Interviewer: What is the target, and where does the binder sit?

Designer: It is a DUF465 domain-containing protein. A nanobody is modelled against its helices, on a surface with acidic, hydrophobic and basic patches. All structures here are predicted, and all outcomes are computed at their interfaces rather than measured.

Interviewer: The target sequence is: MTETEDNVETETFRRLERLRELRIEHRDLDDVIHRLQMDLYINEVQLRRLKKRKLLLKDQISRLESELIPDLNA

The starting nanobody is: QVQLQESGGGLVQAGSSLRLACAATGSISSIIAAGWYRQAPGKQRGMVAIIVGVLLTDYADSVKGRFTISRDNAKNTVYLQMNSLKPEDTATYYCHAIVSRRVSGGSSADKYWGQGTQVTVSS

Backbone model:
């Protein structure tokens, strides 16, 4: 029981830390994209790749959030 | 006040390597993103490499596989490793950073440019 509870708590803590990291990365990338859209030094292909990565980060965040919420299938 | 200083440029033979460094000094809370841009005479300045946060990188197609951007957060320094240099890589290379600063009442993020370092690649 104690080792099982410790493993669940440790895994939950690691997932929460990962979620925090992903949210920071997403926010930073969003800010960067916004600033670069006004910049004449980046072309559309480069900007589009950054936007795609932002969407991938959003998907990762959503998946991890789903894993951390108790089962709501009722 | 944040200042960016590039170093590591020079004249090299084609096929050689160089490592550029961009040191950030001043009232820095964090570097949100950094990049290397280059401008050859008569050309527009264009993005060569960018790093967002710690691991998200992107490159111009012309340098992908040859150039690597990295950062050392302890030194507030961003690097560009340039391998297999070609005469076409000849340009002034500029460091660019988006930096979060602590200010009264919160934080602010601003863009900064270095003054540039010359890279010349001879055949």
């Amino acid at each position: 029981m104690t080792e099982t509870e410790d493993n669940v708590e440790t895994e939950t803590f690691r997932r929460l830390e990962r979620l925090r990291e992903l949210r920071i990365e997403h926010r930073d990338l969003d800010d960067v994209i916004h600033r670069l859209q006004m910049d004449l030094y980046i072309n559309e292909v480069q900007l589009r790749r950054l936007k795609k990565r932002k969407l991938l980060l959003k998907d990762q965040i959503s998946r991890l959030e789903s894993e951390l919420i108790p089962d709501l299938n009722a | 006040q944040v200042q960016l200083q590039e170093s590591g440029g020079g004249l090299v033979q084609a096929g050689s390597s160089l490592r550029l460094a961009c040191a950030a000094t001043g009232s820095i809370s964090s570097i949100i993103a950094a990049g290397w841009y280059r401008q050859a005479p008569g050309k527009q300045r264009g993005m060569v490499a960018i790093i967002v946060g710690v691991l998200l990188t992107d490159y111009a197609d012309s340098v992908k596989g040859r150039f690597t951007i990295s950062r050392d957060n302890a030194k507030n320094t961003v690097y560009l490793q340039m391998n297999s240099l070609k005469p076409e890589d000849t340009a002034t290379y500029y460091c660019h950073a988006i930096v979060s600063r602590r200010v009264s009442g919160g934080s602010s993020a601003d863009k900064y440019w270095g003054q540039g370092t010359q890279v010349t690649v001879s055949s």

How do they meet?

Designer: The binder's CDR loops lie on the helices, while its framework surrounds target Tyr41. Numbering is sequential along each chain, not an antibody scheme. Substitutions are always in the binder, and each trial builds on the best design so far, the reference.

Interviewer: Take p.Ile50Val+p.Leu56Tyr+p.Asp58Arg+p.Tyr59Glu. Binder Leu56 rests on target Leu29 and Arg53, and binder Asp58 and Tyr59 hold target Arg49. True or false: predicted binding changes very little.

Designer: False; it deteriorates sharply, with no reliable pose. Arginine replacing a salt-bridging aspartate probably repels target Arg49.

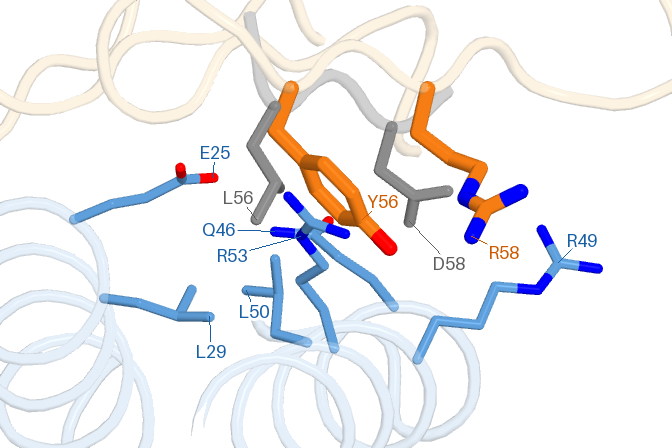
Binder p.Leu56Tyr+p.Asp58Arg, with old side chains gray and new ones orange, beside target Leu29, Arg49 and Arg53 in blue. These views use one predicted model apiece and draw its polar contacts as dashes; only those that persist from model to model count as bonds in the text.

Interviewer: In p.Ile32Leu+p.Leu56Phe+p.Thr57Arg+p.Ile98Val, the original residues touch target Asp28, Leu29, Arg53 and Val32, respectively. Is predicted binding increased, decreased or unchanged?

Designer: Decreased, and the placement is uncertain. The added arginine may sit poorly near target Arg53.

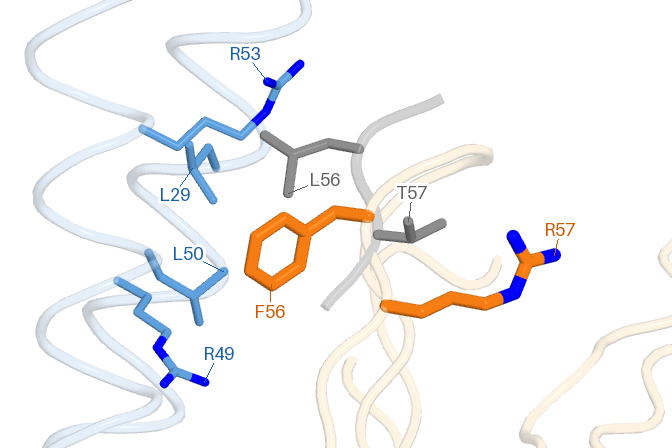
Binder p.Leu56Phe+p.Thr57Arg with target Leu29, Arg49 and Arg53.

Interviewer: With p.Ile32Val+p.Val52Phe+p.Leu56Gln+p.Asp58Asn, we replace binder Val52, nestled against target Asp28, Leu29 and Val32, and an acid paired with target Arg49. Keep or toss, on predicted binding?

Designer: Toss; it worsens greatly. No dependable pose emerges, but crowding by phenylalanine and the missing charge are plausible causes.

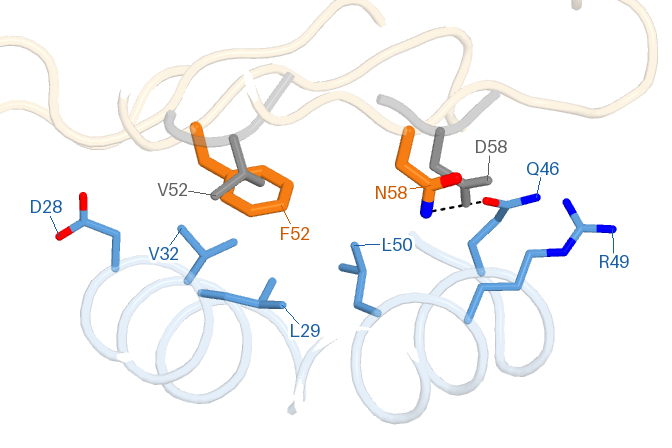
Binder p.Val52Phe+p.Asp58Asn with target Leu29, Val32 and Arg49.

Interviewer: In p.Ser29Asp+p.Gly53Ser+p.Leu56Ile+p.Ser100Tyr, only the leucine starts with steady contacts, to target Leu29 and Arg53. Is the predicted binder stronger or weaker?

Designer: Stronger, and it becomes the reference. Binder Ser53 meets target Glu25 and hydrogen-bonds to target Asp28, while binder Tyr100 bonds to target Asp31. The isoleucine preserves the packing, and the aspartate finds no steady partner. Hydroxyls donating to carboxylates probably help, though no substitution is isolated.

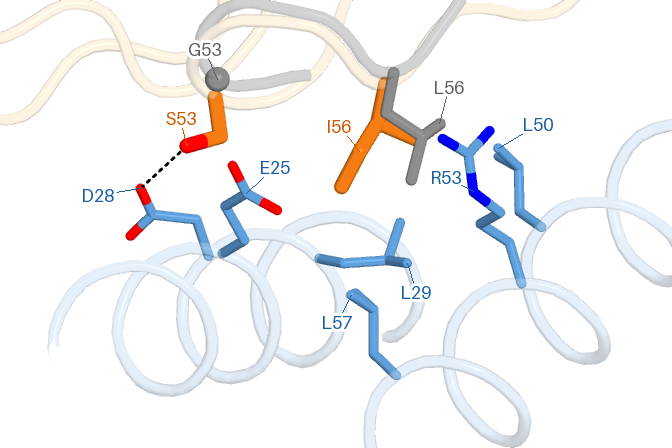
Binder p.Gly53Ser+p.Leu56Ile with target Glu25, Asp28, Leu29 and Arg53.

Interviewer: Now p.Ile32Ala+p.Lys111Ala. The isoleucine contacts target Asp28, Asp31 and Val32; the lysine bonds to target Arg35's backbone. True or false: computed binding hardly moves.

Designer: True, so the reference stays. Binder Ala32 still meets target Asp28, and binder Ala111 grazes target Arg35. New contacts from binder Ile98 and Tyr100 may offset the losses.

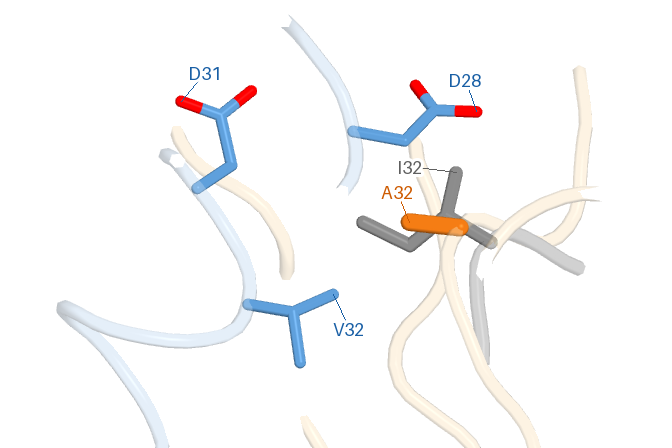
Binder p.Ile32Ala with target Asp28, Asp31 and Val32.

Interviewer: In p.Ile32Val+p.Ile50Leu+p.Ser53Gly+p.Thr57Ile, binder Ile32 and Ser53 start against target Asp28, while the others touch lightly. How would you classify predicted binding?

Designer: Decreased. The new leucine reaches target Leu50 and the new isoleucine's backbone bonds to target Arg53, but the serine's hydrogen bond disappears, as does binder Asp58's packing against target Arg49. Those losses probably dominate.

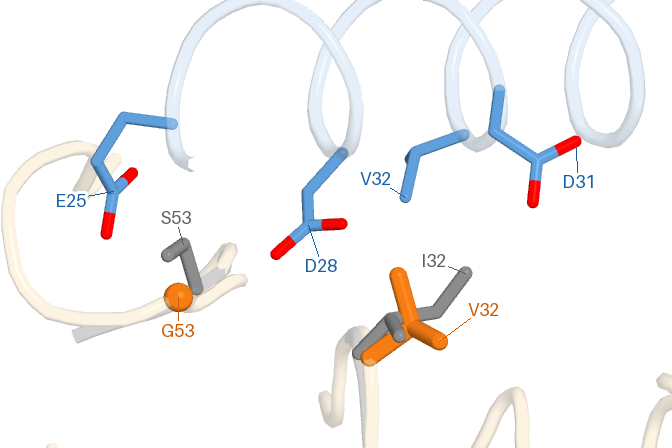
Binder p.Ile32Val+p.Ser53Gly with target Glu25, Asp28 and Val32.

Interviewer: Consider p.Leu55Gly+p.Ile98Val. The leucine brushes target Arg53; the isoleucine lies against target Val32 and Arg35. Keep or toss?

Designer: Toss; predicted binding falls steeply, without a credible pose. Glycine may loosen CDR2, and valine may cover the hydrophobic patch less well.

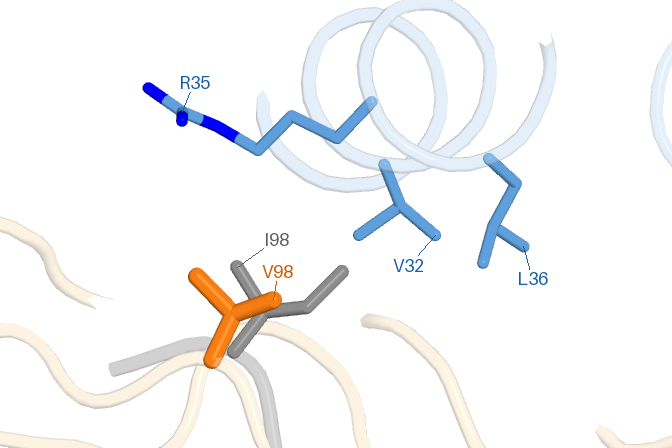
Binder p.Ile98Val, overlaid on the earlier pose, with target Val32, Arg35 and Leu36.

Interviewer: For p.Leu55Val+p.Thr57Asp+p.Tyr59Arg+p.Tyr100Phe, the leucine and threonine skim target Arg53, and the tyrosines bond to target Arg49 and Asp31, respectively. A stronger or weaker predicted binder?

Designer: Much weaker, with its placement unresolved. Phenylalanine lacks the hydroxyl for target Asp31, and arginine may repel the basic patch.

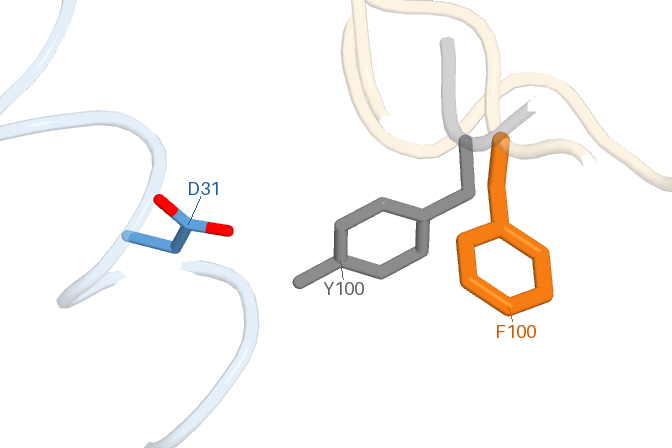
Binder p.Tyr100Phe, overlaid on the earlier pose, with target Asp31.

Interviewer: Then p.Leu55Ser+p.Lys111Ala replaces a leucine grazing target Arg53 and the lysine bonded to target Arg35. True or false: modelled binding changes little.

Designer: False; it improves, giving a new reference. Binder Ser55 brushes target Glu25, and binder Ala111 rests against target Arg35. Serine may suit these polar surroundings better, but such modest contacts don't clearly explain the gain.

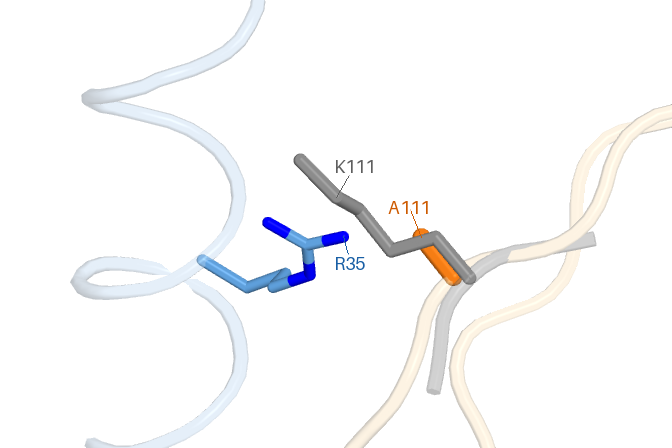
Binder p.Lys111Ala with target Arg35.

Interviewer: With p.Ile32Tyr+p.Ile50Val+p.Ser53Thr+p.Asp58Asn, we alter packing near target Val32 and bonds to target Asp28 and Arg49. Does predicted binding increase, decrease or hold?

Designer: It decreases greatly, and no trustworthy pose forms. Extra bulk near target Asp28 and the neutralized aspartate could both contribute.

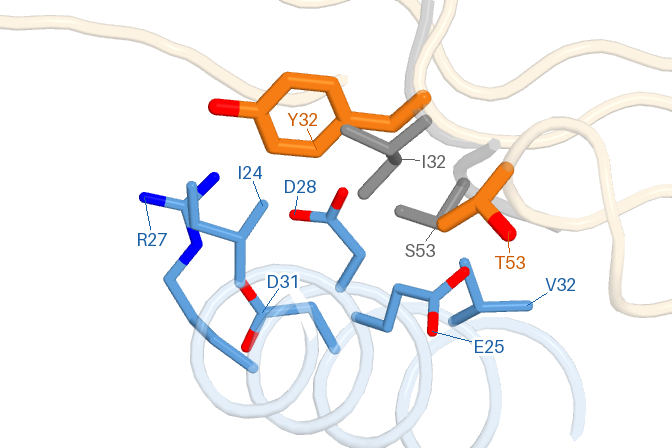
Binder p.Ile32Tyr+p.Ser53Thr, overlaid on the earlier pose, with target Glu25, Asp28 and Val32.

Interviewer: In p.Ser53Lys+p.Ile56Arg+p.Asp58Gly+p.Tyr100Phe, the outgoing residues engage target Asp28, Glu25, Arg49 and Asp31, respectively. Keep or toss?

Designer: Toss; expected binding is far worse and the pose unclear. Giving up both hydroxyls and a salt bridge is the likely cost.

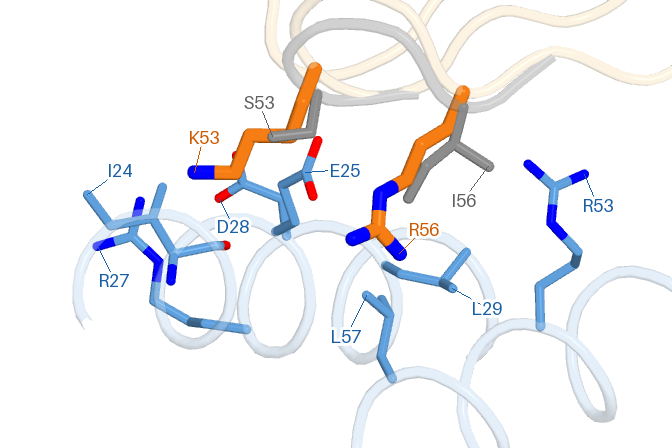
Binder p.Ser53Lys+p.Ile56Arg, overlaid on the earlier pose, with target Glu25, Asp28 and Arg53.

Interviewer: Take p.Ile50Leu+p.Ser53Lys+p.Tyr59Lys+p.Tyr100Trp. The isoleucine skims target Val32 and Leu36; the others bond to target Asp28, Arg49 and Asp31. Stronger or weaker, as predicted?

Designer: Far weaker, with no settled pose. Lysine's charge should suit the acidic patch, but it may not fit where serine does.

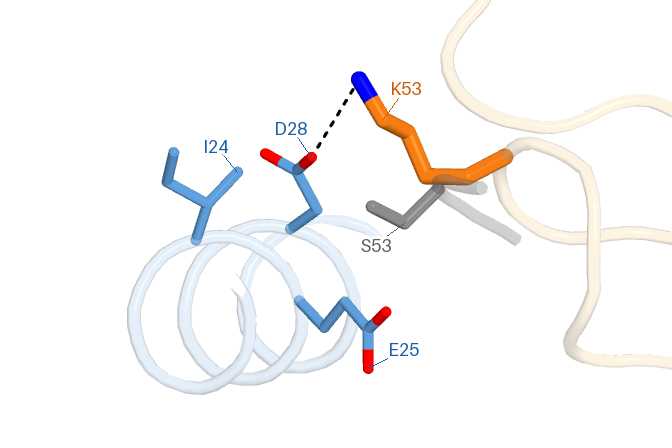
Binder p.Ser53Lys with target Ile24, Glu25 and Asp28.

Interviewer: For p.Ile32Arg+p.Ile56Tyr+p.Asp58Trp+p.Tyr100Lys, existing partners include target Asp28, Glu25, Arg49 and Asp31, respectively. True or false: predicted binding stays similar.

Designer: False; it deteriorates badly. Binder Arg32 forms salt bridges with target Asp28 and Asp31 but approaches the positive target Arg27. Binder Tyr56 and Trp58 lie on the basic patch, binder Lys100 has no steady partner, and target Arg49 loses its bridges to binder Asp58 and Asp61. The new charge pairs apparently cannot compensate.

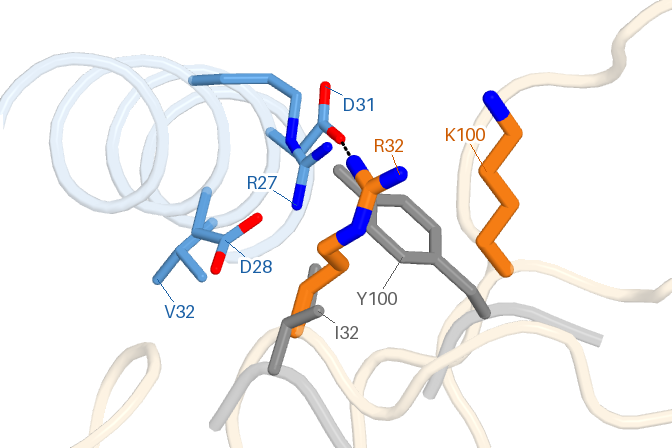
Binder p.Ile32Arg+p.Tyr100Lys with target Arg27, Asp28 and Asp31.

Interviewer: In p.Ile32Val+p.Ser53Thr+p.Thr57Asn+p.Ala111Val, the isoleucine and serine meet target Asp28, the threonine has no steady contact, and the alanine meets target Arg35. Is computed binding increased, decreased or unchanged?

Designer: Decreased. Both valines preserve packing, but binder Thr53 misses the bond to target Asp28, and binder Ile56 leaves target Glu25. Threonine's extra methyl may misalign its hydroxyl.

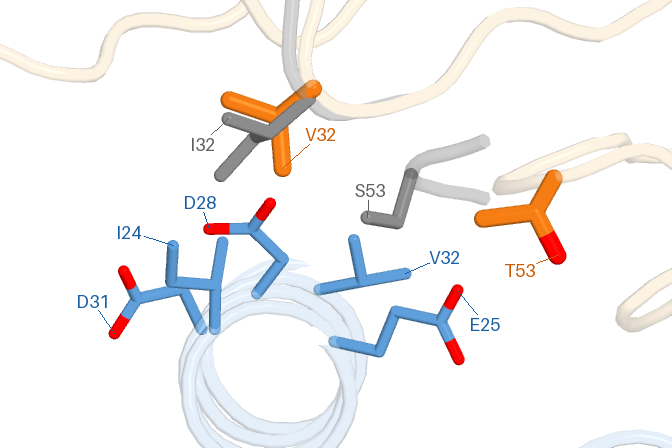
Binder p.Ile32Val+p.Ser53Thr with target Glu25, Asp28 and Val32.

Interviewer: Consider p.Ile32Ala+p.Val54Arg+p.Val99Ile+p.Ala109Pro. Binder Ile32 contacts target Asp28 and Val32; binder Val54 and Ala109 graze target Glu25 and Arg35, respectively. Keep or toss?

Designer: Keep; predicted binding improves, making this the reference. Binder Arg54 forms a salt bridge with target Glu21, binder Pro109 rests on target Asp31, and framework Tyr37 gains a hydrogen bond to target Asp39. Binder Ala32 retains target Asp28, while binder Ile99 makes no steady contact. Charge pairing and a stiffer CDR3 may share the credit.

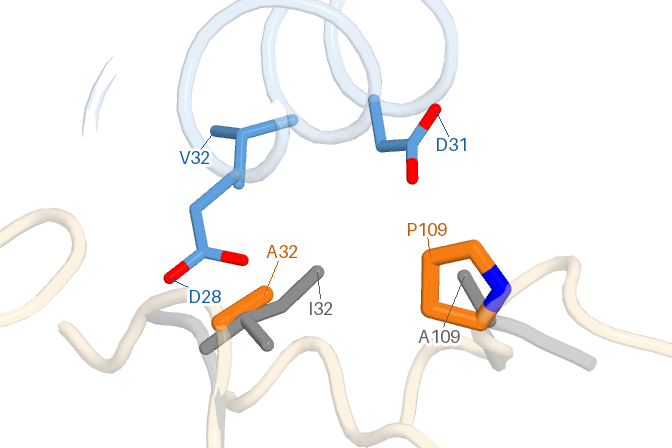
Binder p.Ile32Ala+p.Ala109Pro with target Asp28, Asp31 and Val32.

Interviewer: Now p.Ile56His+p.Tyr100Gln. The isoleucine touches target Glu25 and Arg53; the tyrosine leans on target Arg27 and bonds to target Asp31. A stronger or weaker modelled binder?

Designer: Much weaker. Histidine retains only target Arg53, glutamine keeps the hydrogen bond without the packing, and several framework contacts vanish. Shape seems to matter alongside hydrogen bonding.

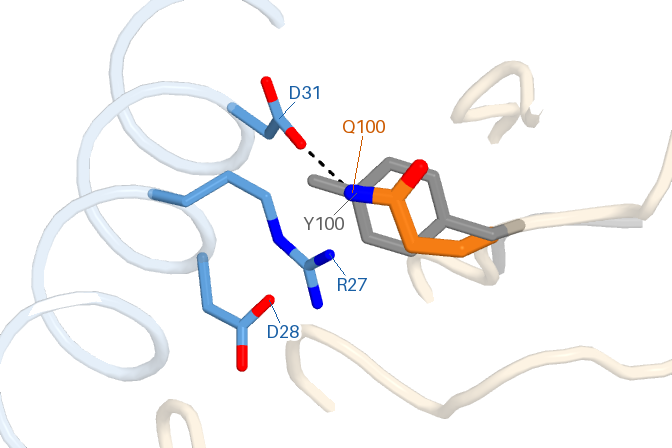
Binder p.Tyr100Gln with target Arg27, Asp28 and Asp31.

Interviewer: In p.Ser107Ile+p.Asp110Asn, the originals only brush target Asp31 and Arg35, respectively. True or false: predicted binding changes very little.

Designer: True, and the reference stands. Isoleucine finds no steady partner, and asparagine still skims target Arg35, suggesting both positions are peripheral.

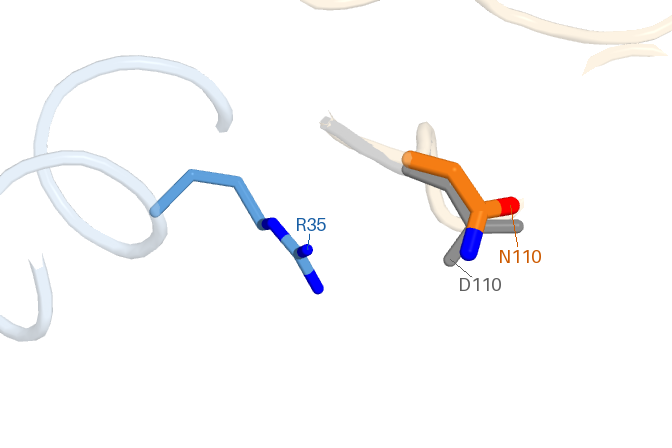
Binder p.Asp110Asn with target Arg35.

Interviewer: With p.Ala32Trp+p.Ser53His+p.Arg54Asn+p.Ile98Val, we change contacts to target Asp28, the bridge to target Glu21, and packing over target Val32, Arg35 and Leu36. How would you classify predicted binding?

Designer: Greatly decreased, with no reliable placement. The rings may crowd target Asp28, while the other substitutions remove charge and hydrophobic surface.

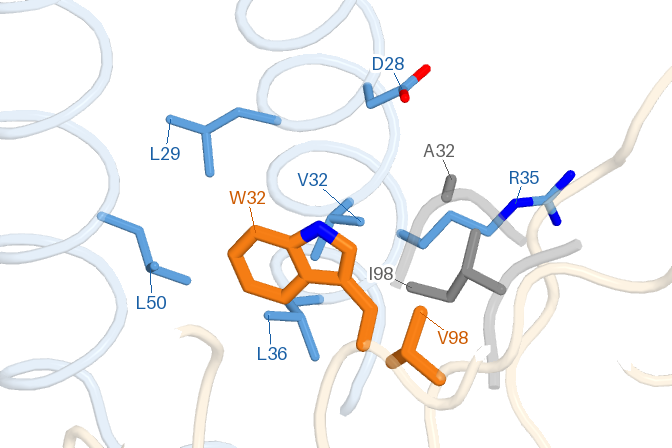
Binder p.Ala32Trp+p.Ile98Val with target Asp28, Val32, Arg35 and Leu36.

Interviewer: Which design is best overall?

Designer: The one carrying p.Ser29Asp+p.Ile32Ala+p.Gly53Ser+p.Val54Arg+p.Leu55Ser+p.Leu56Ile+p.Val99Ile+p.Ser100Tyr+p.Ala109Pro+p.Lys111Ala. It is predicted to bind far better than the start, with a confidently modelled interface.

Its sequence is: QVQLQESGGGLVQAGSSLRLACAATGSIDSIAAAGWYRQAPGKQRGMVAIIVSRSITDYADSVKGRFTISRDNAKNTVYLQMNSLKPEDTATYYCHAIIYRRVSGGSSPDAYWGQGTQVTVSS

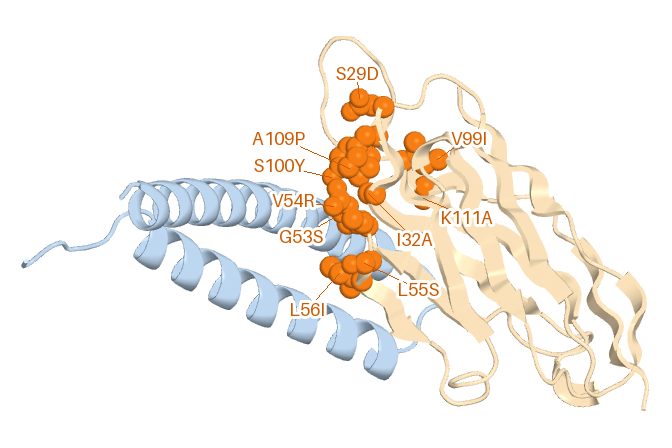
The whole final complex, target pale blue and binder pale orange, with side chains that differ from the start as orange spheres.

Interviewer: What does this target want from a binder?

Designer: Along the acidic patch, the predictions favor binder Arg54 opposite target Glu21, the small hydroxyl of binder Ser53 at target Asp28, and the ring and hydroxyl of binder Tyr100 at target Arg27 and Asp31. At the basic patch, they favor acidic binder Asp58 facing target Arg49. Binder Val52, Ile56 and Ile98 supply aliphatic packing, while framework Tyr37, Arg45 and Trp113 enclose target Tyr41.

They disfavor bulky residues at binder positions 32, 52 and 53, shortening binder Ile98, and replacing binder Ser53, Asp58 or Tyr100. Because the substitutions come in groups, these preferences are inferences from the combinations tried.